# Shaping a minibinder for a DUF2147 domain-containing protein

The target, a DUF2147 domain-containing protein from a Bacteroidales bacterium: MNFKYFLFCSLVCISNLAFSQNKADEILGKWLTEKKDAVVQIFKTSDNKYAGKVIWLEKPLDENGQPIKDKMNPKPELRSRQIMGLIFLGGFEYKNNEWVNGIIYDAESGNTYKAKIALRDKNTLDLRGYVGSPMFGRTTTWTRRNDK

The starting binder, 93 residues long: MSEKKFEKMLKKYKKEMKELIEKLKKKYSGDAKKLLEEIEKYVDKGKYKQAQKNLKKLILEFPEMDEEQEKLLKELFDKQEDALELIREYESE

The site on the target combines a hydrophobic loop, carrying Val131, Met135 and Phe136, with strand residues including Asn111, Thr112, Tyr113 and Gly137. The target's Lys35, Glu108, Arg128 and Arg138 add charge. The binder meets this surface mainly with its third and fourth helices.

All structures and binding outcomes here are computer predictions, not measurements. Each variant is made from, and compared with, the best design so far, called the working design.

## 1. Phe77Met

Binder Phe77, in helix 4, rests against target Phe136 and Gly137. Is the Phe77Met variant expected to bind less well than the starting design?

Yes, weaker binding is predicted. Methionine touches target Val131 and Phe136 but leaves Gly137, and new contacts elsewhere do not compensate. A flat, rigid ring probably covers this patch better than a flexible chain.

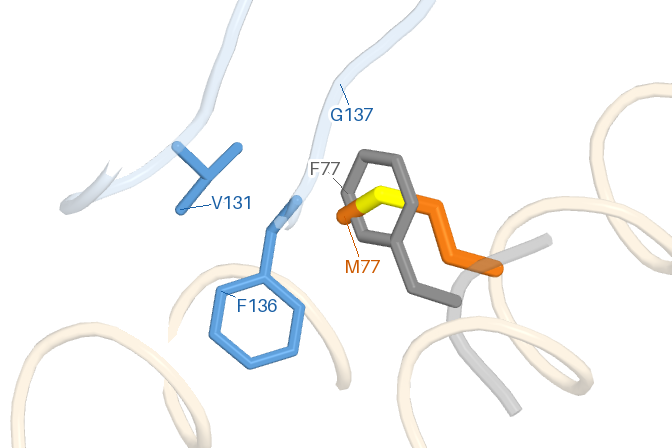
Phe77Met beside target Val131, Phe136 and Gly137, with the old side chain gray, the new one orange and target residues blue. In every panel, a dashed line is a polar contact in that particular model; some don't hold up in repeat predictions, and the text doesn't count them.

## 2. Ile59Leu and Lys74Ile

Binder Ile59, in helix 3, touches target Val131 and Phe136, while Lys74, in helix 4, lies against target Met135 near the similarly charged Arg128. Would Ile59Leu with Lys74Ile hurt the binder's grip?

Yes, the pair is predicted to weaken it. Leucine keeps the same partners, and the new isoleucine removes the charge repulsion while touching target Met135 and Phe136. These contacts do not explain the loss.

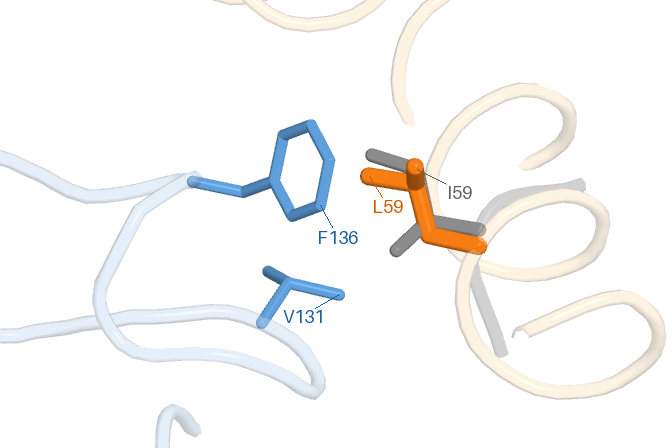
Ile59Leu beside target Val131 and Phe136.

## 3. Glu70Phe

Binder Glu70, in helix 4, leans on target Met135. Is Glu70Phe a gain or a loss for binding?

The prediction is a large loss. The ring reaches both Met135 and Phe136 on the target, and polar contacts form elsewhere, so the contacts offer no clear cause. The position may suit a slimmer, polar side chain.

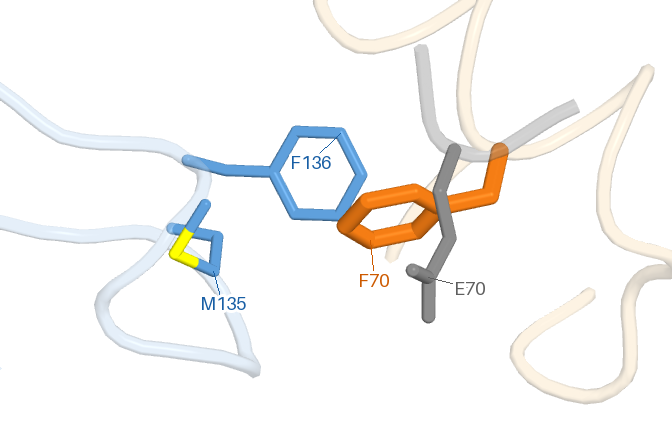
Glu70Phe beside target Met135 and Phe136.

## 4. Ser92Glu

Binder Ser92, at the end of helix 4, makes no lasting contact with the target. Imagine a version differing only by Ser92Glu: how would its affinity compare?

Predicted affinity is roughly unchanged, and the starting design stays. The glutamate sits near the target's negative Glu108, while binder Asp78, Glu81 and Asp82 lose their contacts with target Arg138. Those particular contacts may therefore contribute little.

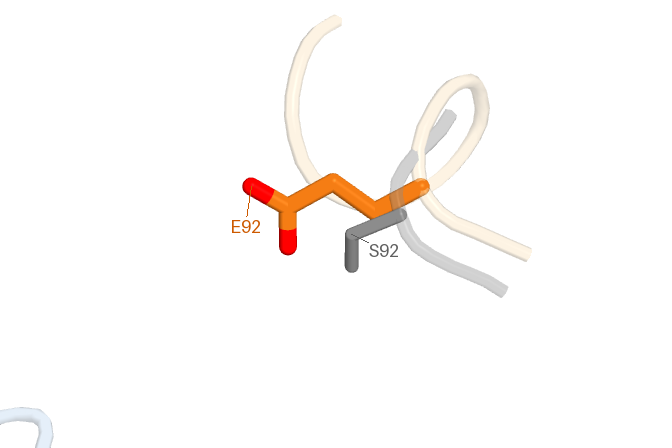
Ser92Glu, with no target residue close enough to be drawn.

## 5. Glu70Gln and Gln80Asn

Binder Glu70 touches target Met135, whereas Gln80, in the same helix, has no regular target partner. Is poorer binding expected with Glu70Gln and Gln80Asn?

No, better binding is expected, and both substitutions enter the working design. Binder Gln70 still touches target Met135, and binder Asn80 stays out of contact. Removing a charge beside the hydrophobic loop plausibly helps, although the two effects cannot be separated.

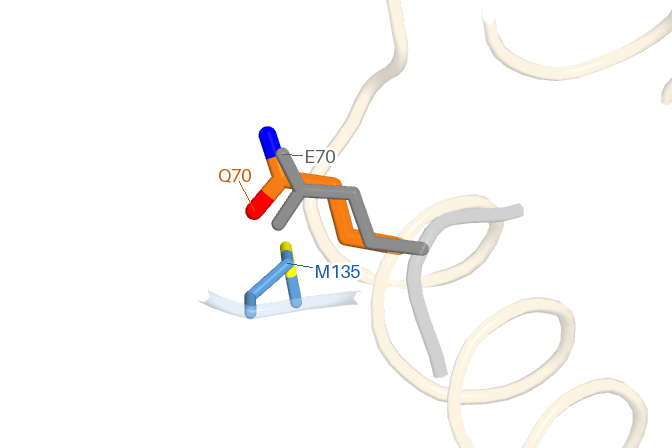
Glu70Gln beside target Met135.

## 6. Phe77Asp and Glu85Val

Binder Phe77 now covers target Val131, Phe136 and Gly137, and Glu85, further along helix 4, forms a salt bridge with target Lys35. Would Phe77Asp with Glu85Val loosen the binder's hold?

Yes, modelled binding falls sharply. Aspartate only grazes target Phe136 and Gly137, and valine merely brushes target Arg138. The variant gives up both hydrophobic packing and a salt bridge, and either loss could matter.

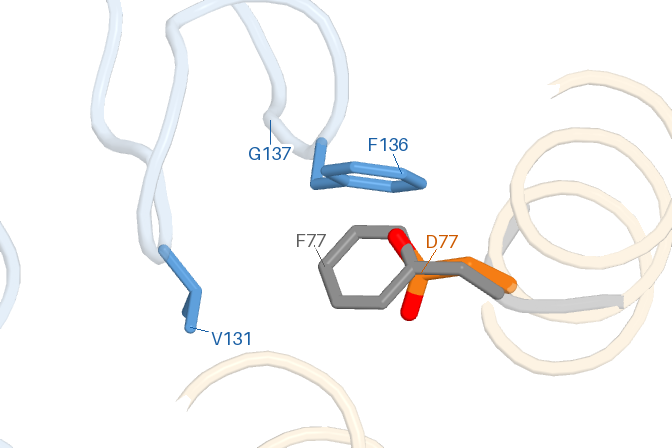
Phe77Asp beside target Val131, Phe136 and Gly137.

## 7. Gln70Asn

Binder Gln70 sits against target Met135. Does Gln70Asn, which shortens the side chain by one carbon, count as a gain or a loss?

It is a predicted loss. Asparagine still meets target Met135, but Met65, in a binder loop, loses its contact with target Phe136. Since both side chains are neutral amides, length appears to matter here, perhaps by supporting nearby packing.

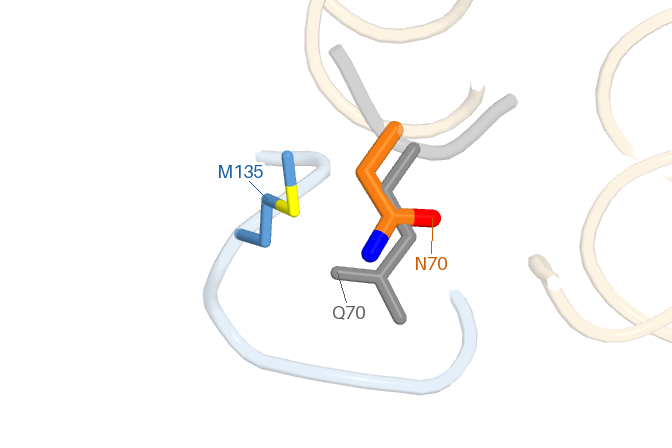
Gln70Asn beside target Met135.

## 8. Gln70Leu and Leu73Phe

Binder Gln70 contacts target Met135, and Leu73, one helical turn away, contacts target Phe136. Picture the working design with Gln70Leu and Leu73Phe: how would its affinity compare?

Computed affinity is much lower. The new leucine touches target Met135 and Phe136, and the new ring also meets Phe136. Added bulk or lost polarity might be responsible, but the contacts do not settle it.

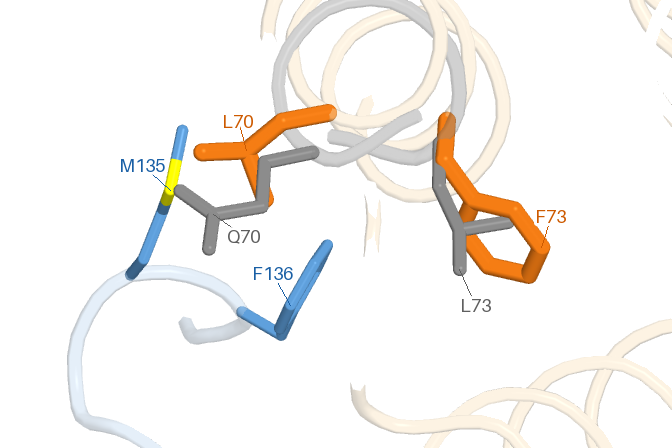
Gln70Leu and Leu73Phe beside target Met135 and Phe136.

## 9. Lys56Met

Binder Lys56, in helix 3, lies against target Val131 and hydrogen-bonds to the backbone of target Thr112. Would one expect the Lys56Met variant to bind less well?

No, stronger binding is predicted, and this becomes the working design. Methionine gives up the hydrogen bond but spreads across target Asn111, Tyr113 and Val131. Binder Gln52 and Lys53 gain hydrogen bonds to target Tyr113 and Asn111, respectively. An uncharged, flexible chain probably lets the helix settle against the strand.

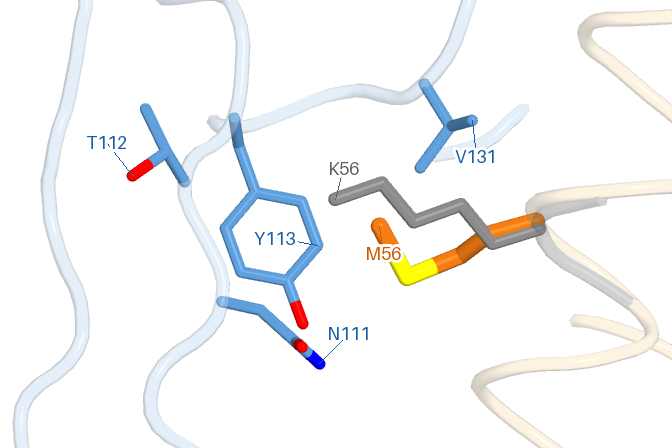
Lys56Met beside target Asn111, Thr112, Tyr113 and Val131.

## 10. Ile59Val and Arg88Thr

Binder Ile59 touches target Val131 and Phe136, while Arg88, in helix 4, now sits near the target's positive Lys35. Would Ile59Val with Arg88Thr hurt the grip?

Yes, severely, according to the prediction. Valine keeps both partners, threonine scarcely reaches target Lys35 and Glu108, and binder Glu85 loses its salt bridge with target Lys35. Thinner packing, a disturbed charge network or both could account for this.

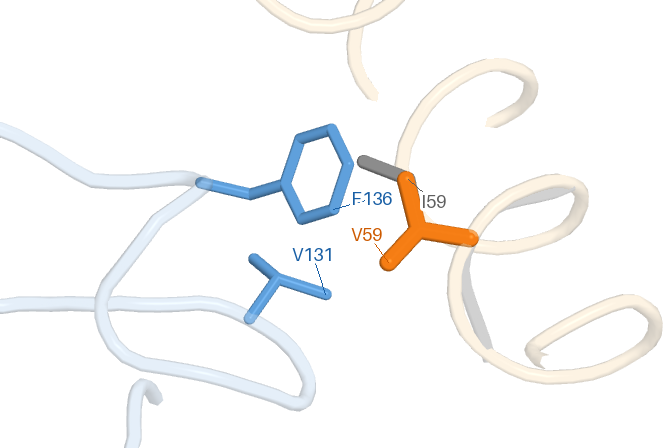
Ile59Val beside target Val131 and Phe136.

## 11. Gln52Glu and Glu85Asn

Binder Gln52, in helix 3, hydrogen-bonds to target Asn111 and Tyr113, and binder Glu85 pairs with target Lys35 and Arg138. Do Gln52Glu and Glu85Asn amount to a gain or a loss?

They bring a large computed loss. The new glutamate bonds only to target Tyr113, and asparagine forms neither salt bridge. Losing those bridges is a plausible cause, though the added charge at position 52 may also cost something.

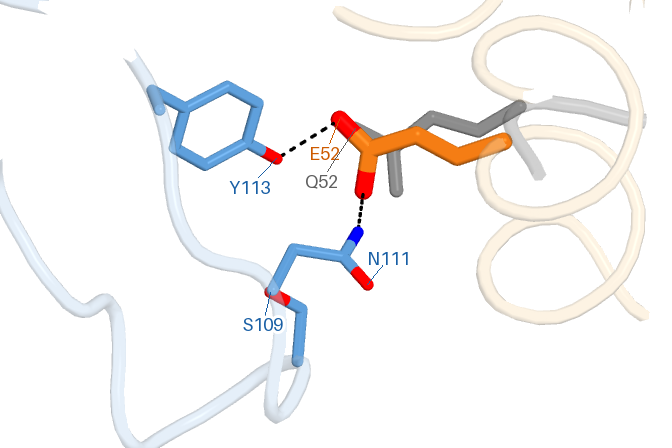
Gln52Glu beside target Ser109, Asn111 and Tyr113.

## 12. Leu73Val

Binder Leu73 presses against target Phe136. Suppose Leu73Val is the only substitution: how would affinity compare?

Predicted affinity is lower. Valine still touches target Phe136, and binder Lys74 now does too. Shorter and branched close to the backbone, valine probably fills the space less well and is less suited to a helix.

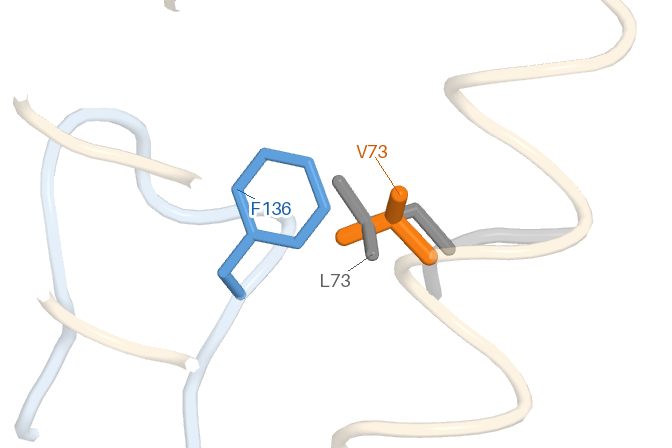
Leu73Val beside target Phe136.

## 13. Glu85Asp

Binder Glu85 forms salt bridges with target Lys35 and Arg138. Is the Glu85Asp variant expected to bind less well than the working design?

No, comparable binding is predicted, and the working design keeps glutamate. Aspartate retains only the bridge to target Arg138, and binder Asp78 gains a backbone hydrogen bond with that arginine. Charge seems to matter more than length here.

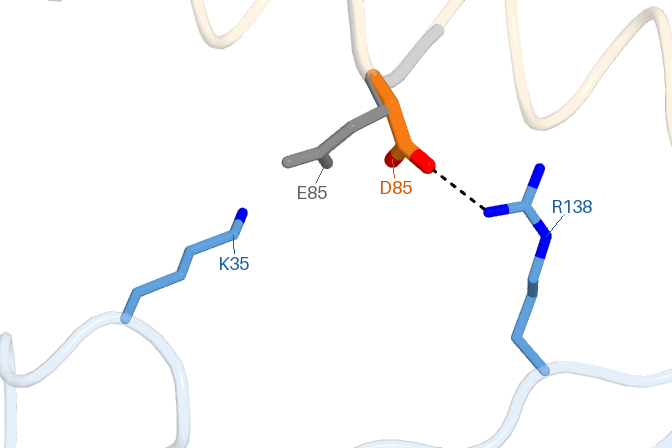
Glu85Asp beside target Lys35 and Arg138.

## 14. Lys5Phe and Gln52His

Binder Lys5, in helix 1, has no persistent target contact, while binder Gln52 bonds to target Asn111 and Tyr113. Would Lys5Phe with Gln52His weaken the binder's hold?

No, the pair is predicted to improve it, and both join the working design. Histidine keeps only the bond to target Tyr113, and phenylalanine finds no target partner. The contacts do not explain the gain, and neither substitution can be credited alone.

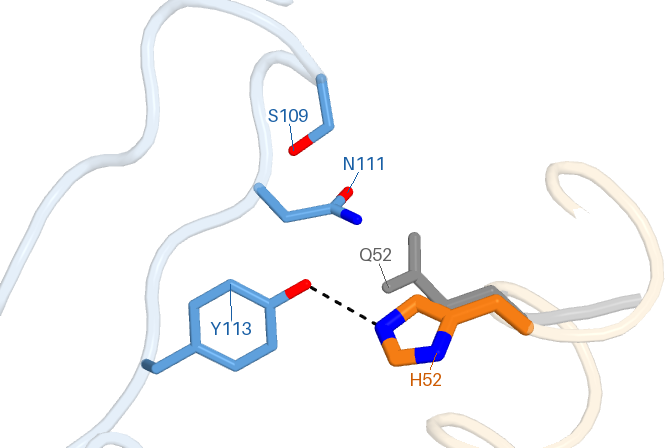
Gln52His beside target Ser109, Asn111 and Tyr113.

## 15. Leu73Met

Binder Leu73 still rests on target Phe136. Is Leu73Met a gain or a loss?

The prediction is a wash, so leucine stays. Methionine keeps the same contact, and probably supplies the reach that valine lacks.

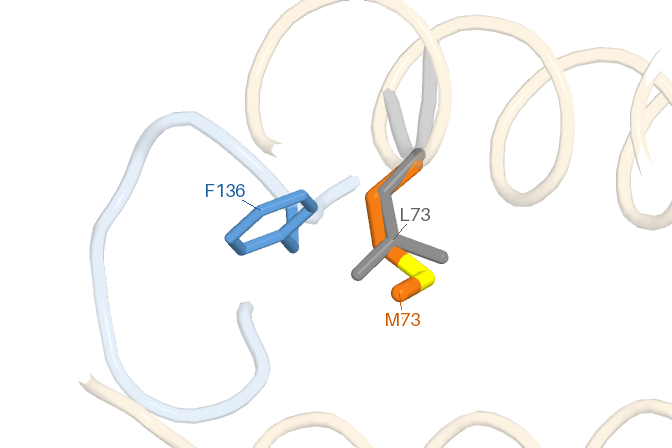
Leu73Met beside target Phe136.

## What the target wants from a binder

The best design overall: MSEKFFEKMLKKYKKEMKELIEKLKKKYSGDAKKLLEEIEKYVDKGKYKQAHKNLMKLILEFPEMDEEQQKLLKELFDKNEDALELIREYESE

It carries Lys5Phe, Gln52His, Lys56Met, Glu70Gln and Gln80Asn. Its interface is modelled with confidence, and its predicted binding is far better than that of the starting design.

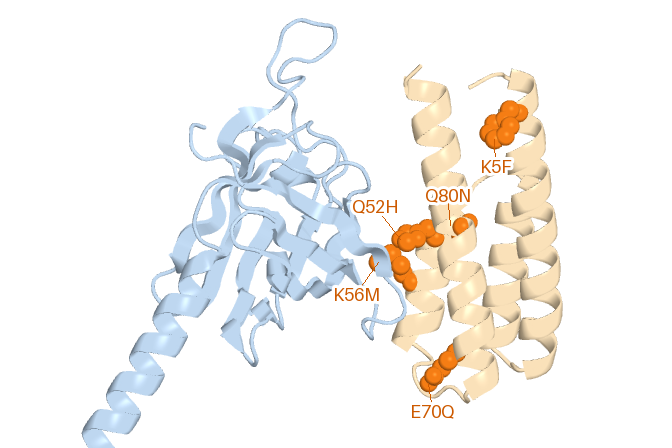
The final complex, with the target pale blue, the binder pale orange and side chains that differ from the start as orange spheres.

The predictions favor hydrophobic cover for target Val131 and Phe136, supplied by binder Met56, Ile59, Leu60, Met65, Leu73 and Phe77. They prefer methionine to lysine at 56, an aromatic ring at 77, and leucine or methionine to valine at 73. Isoleucine is the safer choice at 59, although its replacements appear only in pairs.

Around this core, the predictions favor polar binder residues: glutamine at 70 beside target Met135, hydrogen-bonding side chains at 52 and 53 for target Tyr113 and Asn111, and an acid at 85 facing target Lys35 and Arg138. The best design also keeps Arg88, paired with target Glu108.

The predictions argue against shortening the side chain at 70 or making it large and hydrophobic and, on the evidence of paired substitutions only, against removing the charge at 85. Extra hydrophobic contact with the target's loop does not by itself improve predicted binding.